Engineer: The target is the regulatory protein RecX from a Gammaproteobacteria bacterium, possibly just one domain of it: MNVTVATEDGGADDGQAAFGAAVRLLALREHTRLELQRKLVARGWRNPTLNATLDRLEGEGLLSDYRFAGLLLAQRVRRGYGPLKVRAELAQRGVDAQVVERIFDESDVDWPVCLRDTAARRFGADEGAIDHRERVRRGRQLTQRGFPVSLVRAYLDALARA

The starting design is an 83-residue minibinder: NDEDEEDEELRKEFRELIEELKGFSAKELREIFRIFRRQIIDVDNISSKEFLELLKKAVKIFRLLKLLGFDGDDEEEDDDDDE

Structure prediction before any mutation:
């Protein structure tokens, strides 16, 4: 016995083994196509078996960057992250820019509301005027969460008028 | 309208999935729900549409694992990201 997961013969047996490995990985969590590709490469699979396996998984609905991106966006919004953070994370995980644009275009997220909700949770209910140091602190934290500077500035300016 | 039609189609899909689930043993259902919980990306809540989609995926994965001869105790360790 000494056969690895890498093919001896190629063809149907190699594709079956790759598909089985991929299904086991997907049983552990959702993956993007790029993440799953990297794991299969690490386990010894190469093209054309690699692409054929990934294409089959997509065709069967077991692998979908579109589904992954929608789920991630919804989760990150509930956790109080801004759109810049979500876009960066999706790009890092290999989700194609066209898919990212589609997910954002299809979403109904009100980012100013998301920002204000996040600020209320992190900084407490509004206590009126804040000093310059607190304004800088809040601005930095909200920017670090991925909210665009224009939205953060609008939020801070609205606080000053109250 | 479109929202009413979409809601009714979602209910129909839930009913069909529930009928499919009735065909599994208690042990099989535990495994299916174990797979299902792993599909959820770190959320406290999940929408009805997300629930249905991921549970259908979990059932499909369970059937494939059985077909391929991997029965529940063949859990592979994953070099998961550390996010």
């Amino acid at each position: 016995m000494n056969v690895t997961v890498a093919t001896e013969d190629g063809g149907a047996d190699d594709g079956q083994a790759a598909f089985g490995a991929a299904v086991r990985l997907l049983a552990l969590r959702e993956h993007t196509r790029l993440e799953l590709q990297r794991k299969l490469v690490a386990r010894g699979w190469r093209n054309p078996t690699l692409n054929a396996t990934l294409d089959r998984l997509e065709g069967e609905g077991l692998l979908s960057d579109y589904r992954f991106a929608g789920l991630l966006l919804a989760q990150r919004v509930r956790r109080g992250y801004g759109p810049l953070k979500v876009r960066a994370e999706l790009a890092q995980r290999g989700v194609d820019a066209q898919v990212v644009e589609r997910i954002f275009d299809e979403s109904d997220v009100d980012w100013p509301v998301c920002l204000r909700d996040t600020a209320a949770r992190r900084f407490g209910a509004d206590e009126g005027a804040i000093d310059h140091r607190e304004r800088v602190r809040r601005g930095r934290q909200l920017t670090q969460r991925g909210f665009p500077v224009s939205l953060v500035r609008a939020y801070l300016d609205a606080l000053a008028r109250a | 309208n479109d929202e009413d039609e979409e809601d009714e189609e979602l209910r129909k899909e839930f009913r069909e999935l529930i009928e499919e689930l009735k065909g599994f043993s208690a042990k099989e259902l535990r495994e299916i729900f174990r797979i299902f919980r792993r599909q959820i990306i770190d959320v406290d809540n999940i929408s009805s549409k997300e629930f249905l989609e991921l549970l259908k995926k979990a059932v499909k994965i369970f059937r494939l694992l059985k077909l391929l001869g991997f029965d529940g105790d063949d859990e592979e360790e994953d070099d998961d990201d550390d996010e």

Where does it sit?

Analyst: On a mostly helical surface, with hydrophobic Phe19, Val23, Leu26, Ala27 and Leu28 bordered by charged residues, many of them arginines. The binder meets it with helices 2 and 3, the loop between them and an acidic tail. Every structure and outcome here is computed, and none rests on a binding measurement.

Engineer: The first trial changes the binder's Asp42 to Gly, in that connecting loop. What happens?

Analyst: The calculation favors it, and it becomes the incumbent. Asp42 lay against target Gln75, which glycine only grazes. However, the backbone of binder Ile41 now hydrogen bonds to Gln75, and binder Asp44 reaches target Arg78, although the tail loses some salt bridges. Glycine's flexibility may let the loop settle closer.

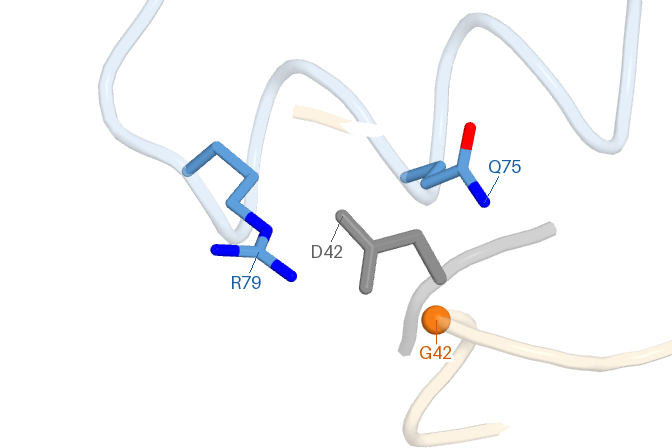
Asp42 to Gly near target Gln75 and Arg79, with the old side chain gray, the new one orange and target residues blue. These views use one predicted model apiece and draw its polar contacts as dashes; the discussion ignores those that don't recur across predictions.

Engineer: What about Arg38 to Lys with Gln39 to Leu, in helix 2?

Analyst: By the model, that design is far less likely to bind. Lysine rests on target Leu28 as arginine did. Leucine touches target Arg29 and Glu30, but cannot make Gln39's hydrogen bonds to the backbone of target Leu26 and Ala27. That loss is the likely cause, though a paired edit cannot establish it.

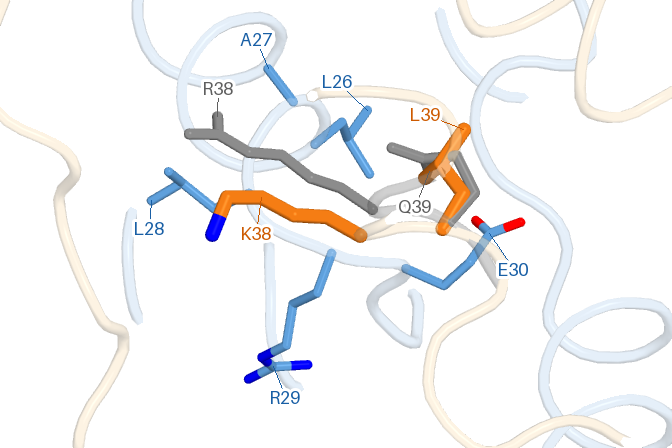
Arg38 to Lys and Gln39 to Leu beside target residues Leu26 through Glu30.

Engineer: And Lys60 to Glu with Leu68 to Glu, in helix 3?

Analyst: The pair is expected to hurt. Binder Lys60 donated a hydrogen bond to the backbone of the target's Glu60. Its replacement loses that bond and brings two negative charges together. Position 68 only skims the target with either residue, so I suspect repulsion at 60, without being able to separate the edits.

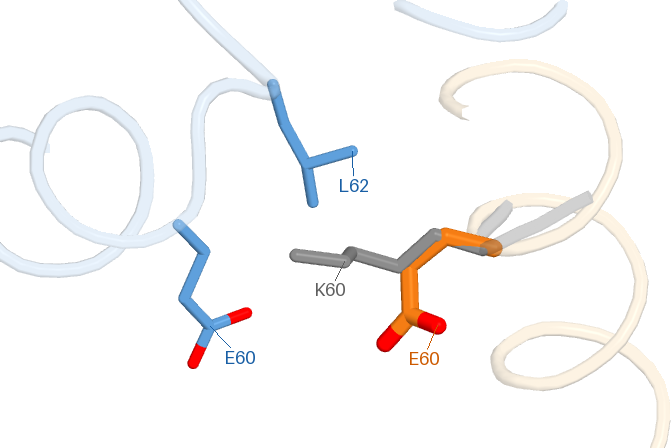
Binder Lys60 to Glu beside target Glu60 and Leu62.

Engineer: Suppose the only edit is Arg38 to Trp.

Analyst: It scores far below the incumbent. Both side chains lie on target Leu28, so the contacts don't explain the drop. The large, rigid ring may be hard to accommodate here.

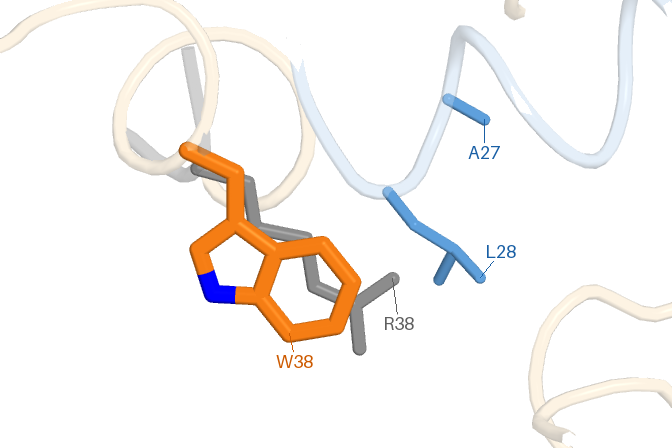
Arg38 to Trp beside target Ala27 and Leu28.

Engineer: How does Lys60 to Arg fare?

Analyst: It scores about level, so the incumbent stays. Arginine keeps the contact with target Leu62 but drops the hydrogen bond to target Glu60. That bond seems dispensable, and avoiding a negative charge here may matter more.

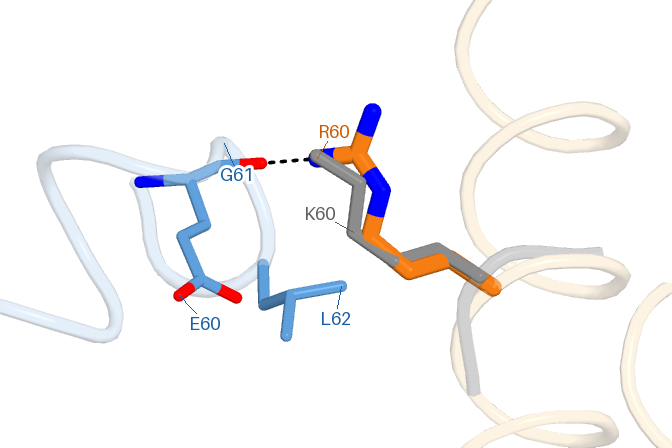
Binder Lys60 to Arg near target Glu60, Gly61 and Leu62.

Engineer: What of Lys57 to Ala in helix 3, with Asp80 to Glu in the tail?

Analyst: The calculation disfavors them. Lys57 formed a salt bridge with target Glu30 and leaned on target Leu62. Alanine gives up the bridge and most of that packing, which probably outweighs relief from the like charge of target Arg67. Position 80 loses only a faint contact with target Arg29, but its share is unresolved.

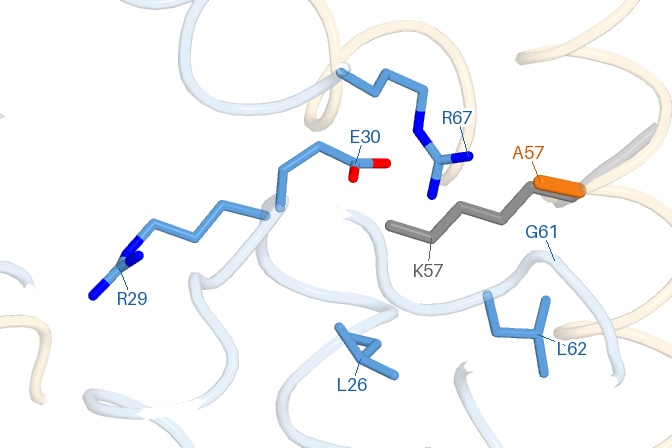
Lys57 to Ala, with target Leu26, Glu30, Leu62 and Arg67 among the surrounding residues.

Engineer: And Glu31 to Asp in helix 2, with Glu83 to Asp at the tail's end?

Analyst: The prediction is essentially unchanged, and neither is kept. Both edits preserve the charge, and neither position holds a steady target contact before or after.

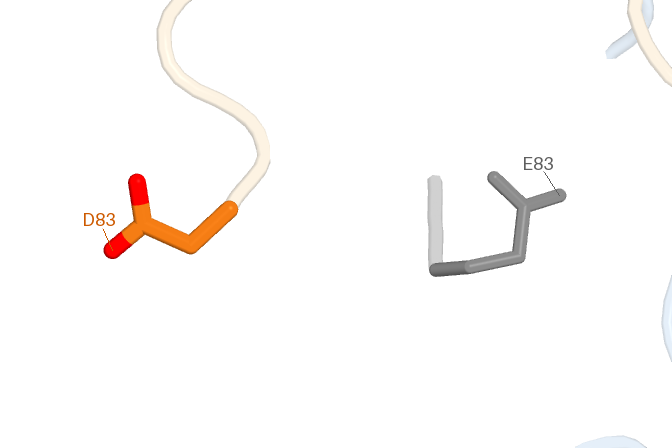
Glu83 to Asp, with the old binder laid onto the new pose and no target residue near enough to draw.

Engineer: Take Gln39 to Asn with Leu54 to Phe, the latter in helix 3.

Analyst: That design scores below the incumbent. Asparagine keeps the amide but is one carbon shorter, and the hydrogen bonds to the backbone of target Leu26 and Ala27 disappear. Phenylalanine meets target Arg67 and Leu71 as leucine did. Lost reach at 39 is plausible, although the ring could also contribute.

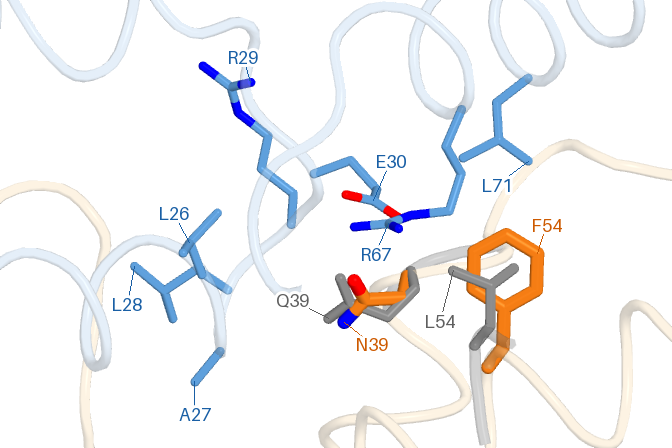
Gln39 to Asn and Leu54 to Phe, with target Leu26 through Glu30, Arg67 and Leu71.

Engineer: What do Leu64 to Tyr and Leu65 to Phe do in helix 3?

Analyst: Together they are expected to help, and this becomes the incumbent, with Gly42 retained. Leu64 touched target Phe19 and Val23. Tyrosine keeps Phe19, trades Val23 for Leu62 and Glu60, and hydrogen bonds to Glu60. Phe65 keeps leucine's contacts with target Val23 and Arg24 and adds Ala27. Binder Lys57 also gains a hydrogen bond to the backbone of target Leu26. The rings seem to cover the hydrophobic patch more fully, but neither can be credited alone.

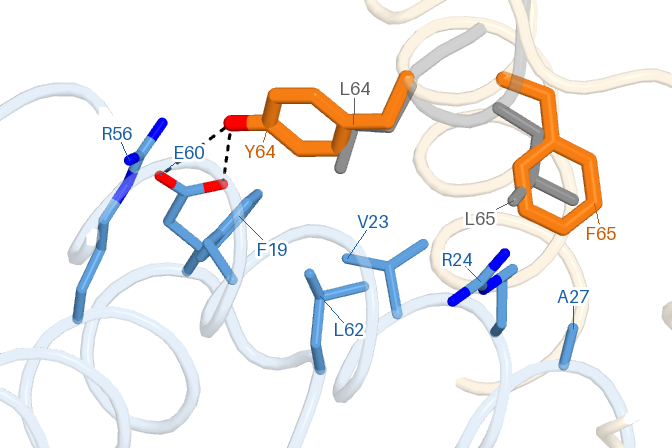
Leu64 to Tyr and Leu65 to Phe near target Phe19, Val23, Arg24, Ala27, Glu60 and Leu62.

Engineer: What about Gln39 to Leu by itself?

Analyst: The calculation strongly disfavors it. Leucine still touches target Arg29, but the hydrogen bonds to target Leu26 and Ala27 vanish, and binder Lys57 loses its own bond to Leu26. This edit alone is enough for a large drop, probably because the backbone carbonyls there need a donor.

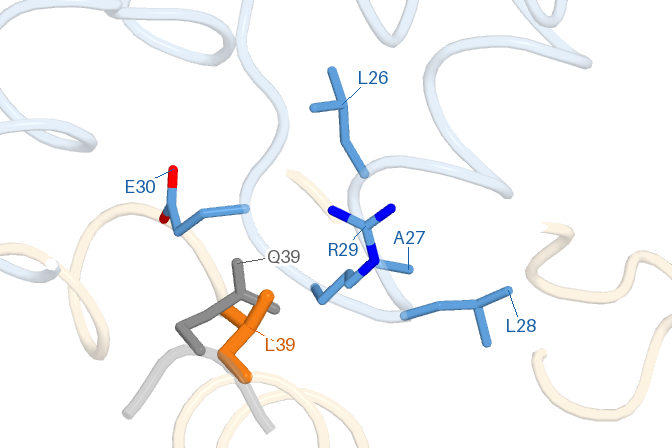
Gln39 to Leu against target Leu26 through Glu30.

Engineer: And Ile35 to Trp, one turn earlier in helix 2?

Analyst: It is expected to hurt badly. Isoleucine only brushed target Ala27. Tryptophan presses against Ala27 and Glu30 and hydrogen bonds to the backbone of Leu26 and Ala27, while binder Gln39 loses those same bonds. The ring appears to displace glutamine, and the new contacts don't compensate.

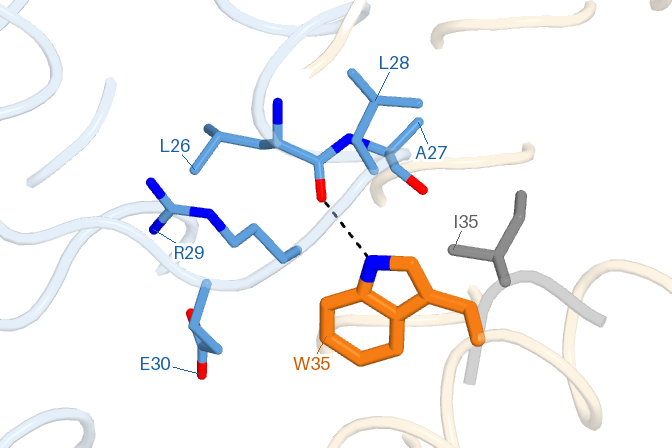
Ile35 to Trp beside target Leu26 through Glu30.

Engineer: How about Arg38 to Ser?

Analyst: It scores about even with the incumbent, which stays. Serine exchanges the packing on target Leu28 for a hydrogen bond to the backbone of target Ala27. Neither length nor positive charge seems necessary, which fits bulk being tryptophan's problem here.

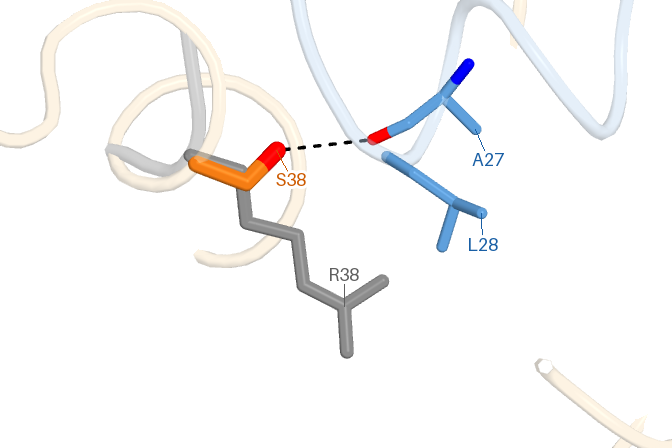
Arg38 to Ser beside target Ala27 and Leu28.

Engineer: What if Gln39 to Leu comes with Phe51 to Ala, in helix 3?

Analyst: The model makes binding much less likely. Position 39 again loses its hydrogen bonds to the target backbone, and binder Lys57 lets go of target Leu26. Position 51 has no steady target contact either way. Since Leu39 alone causes a large drop, this says little about Phe51.

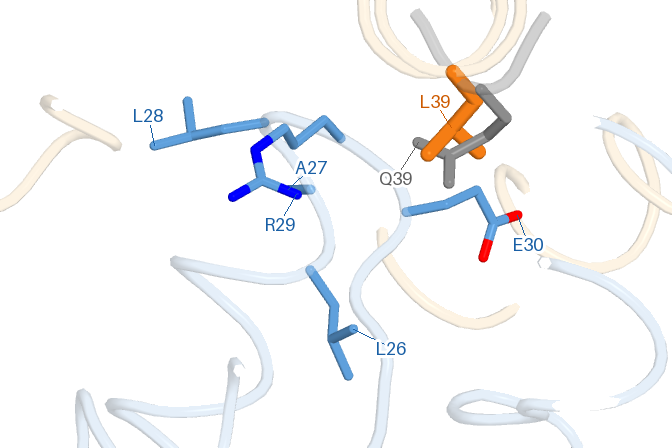
Gln39 to Leu near target Leu26, Ala27, Leu28, Arg29 and Glu30.

Engineer: And Phe70 to Ile, just past helix 3?

Analyst: The calculation has no real preference, so Phe70 stays. Both residues cover target Gly20 and Arg24, suggesting that a hydrophobic side chain serves without being aromatic. Binder Asp82 loses its salt bridge to target Arg93 with no evident net cost.

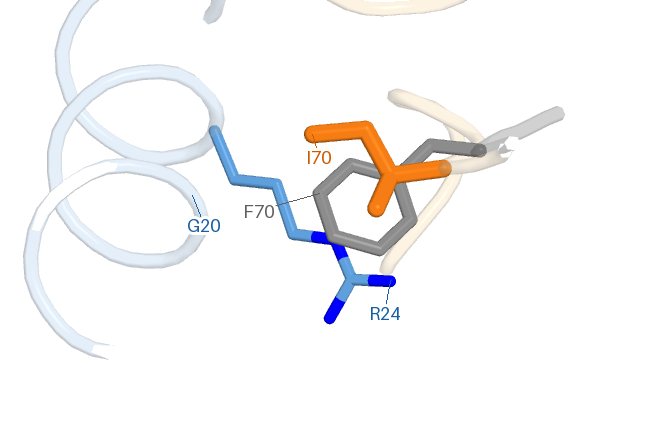
Phe70 to Ile beside target Gly20 and Arg24.

Engineer: What does Glu50 to Gln do in helix 3?

Analyst: It is predicted to make little difference and is not kept. Either side chain only skirts target Gly70 and Leu71, so removing the charge breaks no salt bridge.

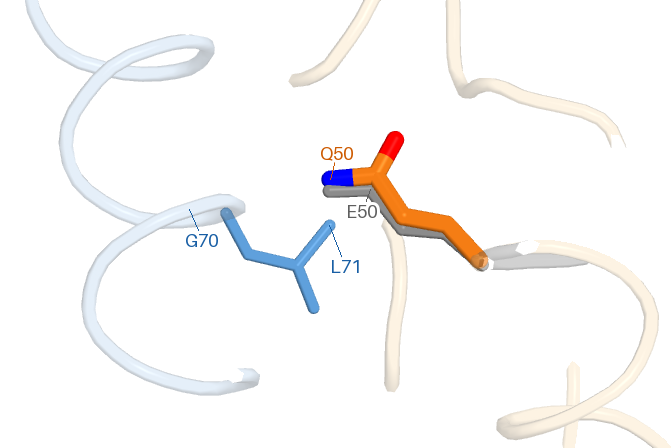
Glu50 to Gln near target Gly70 and Leu71.

Engineer: And Tyr64 to Asp?

Analyst: It scores far below the incumbent. Tyrosine lay against target Phe19, Leu62 and Glu60, hydrogen bonding to the last. With aspartate the model cannot place the binder reliably, so there are no new contacts to read. Presumably a short acid suits neither the hydrophobic patch nor the neighboring glutamate.

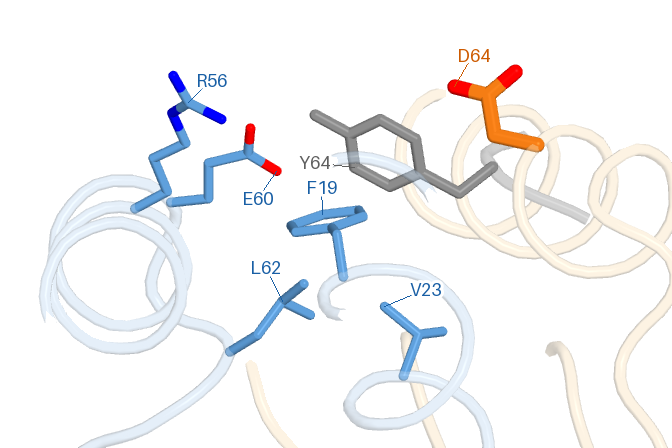
Tyr64 to Asp, with target Phe19, Val23, Arg56, Glu60 and Leu62.

Engineer: Which design is best overall?

Analyst: The one carrying Asp42 to Gly, Leu64 to Tyr and Leu65 to Phe. It scores far above the start and has a confidently predicted interface: NDEDEEDEELRKEFRELIEELKGFSAKELREIFRIFRRQIIGVDNISSKEFLELLKKAVKIFRYFKLLGFDGDDEEEDDDDDE

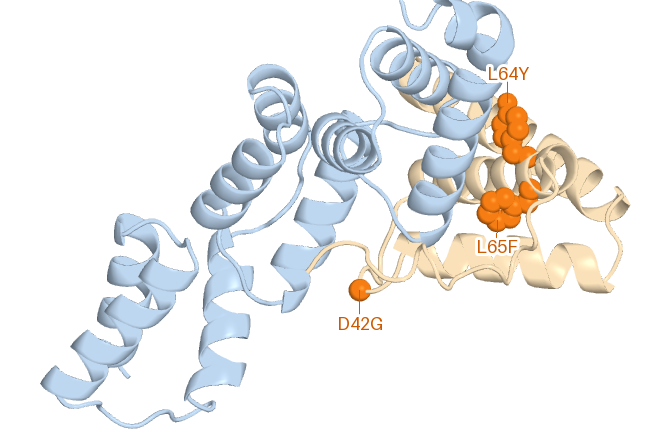
The whole final complex, with the target pale blue, the binder pale orange and the side chains that differ from the start as orange spheres.

Engineer: So what does this target want from a binder?

Analyst: The predictions favor glutamine at binder position 39, with the reach to hydrogen bond to the backbone of target Leu26 and Ala27. They favor Tyr64 and Phe65 together over the patch around target Phe19, Val23 and Ala27, and glycine at 42, with the loop against target Gln75 and Arg78. More tentatively, they favor lysine at 57 facing target Glu30, and a positive residue at 60. Position 38 tolerates serine, 50 glutamine and 70 isoleucine. They disfavor leucine at 39, tryptophan at 35 or 38 and aspartate at 64, and probably also asparagine at 39 and glutamate at 60.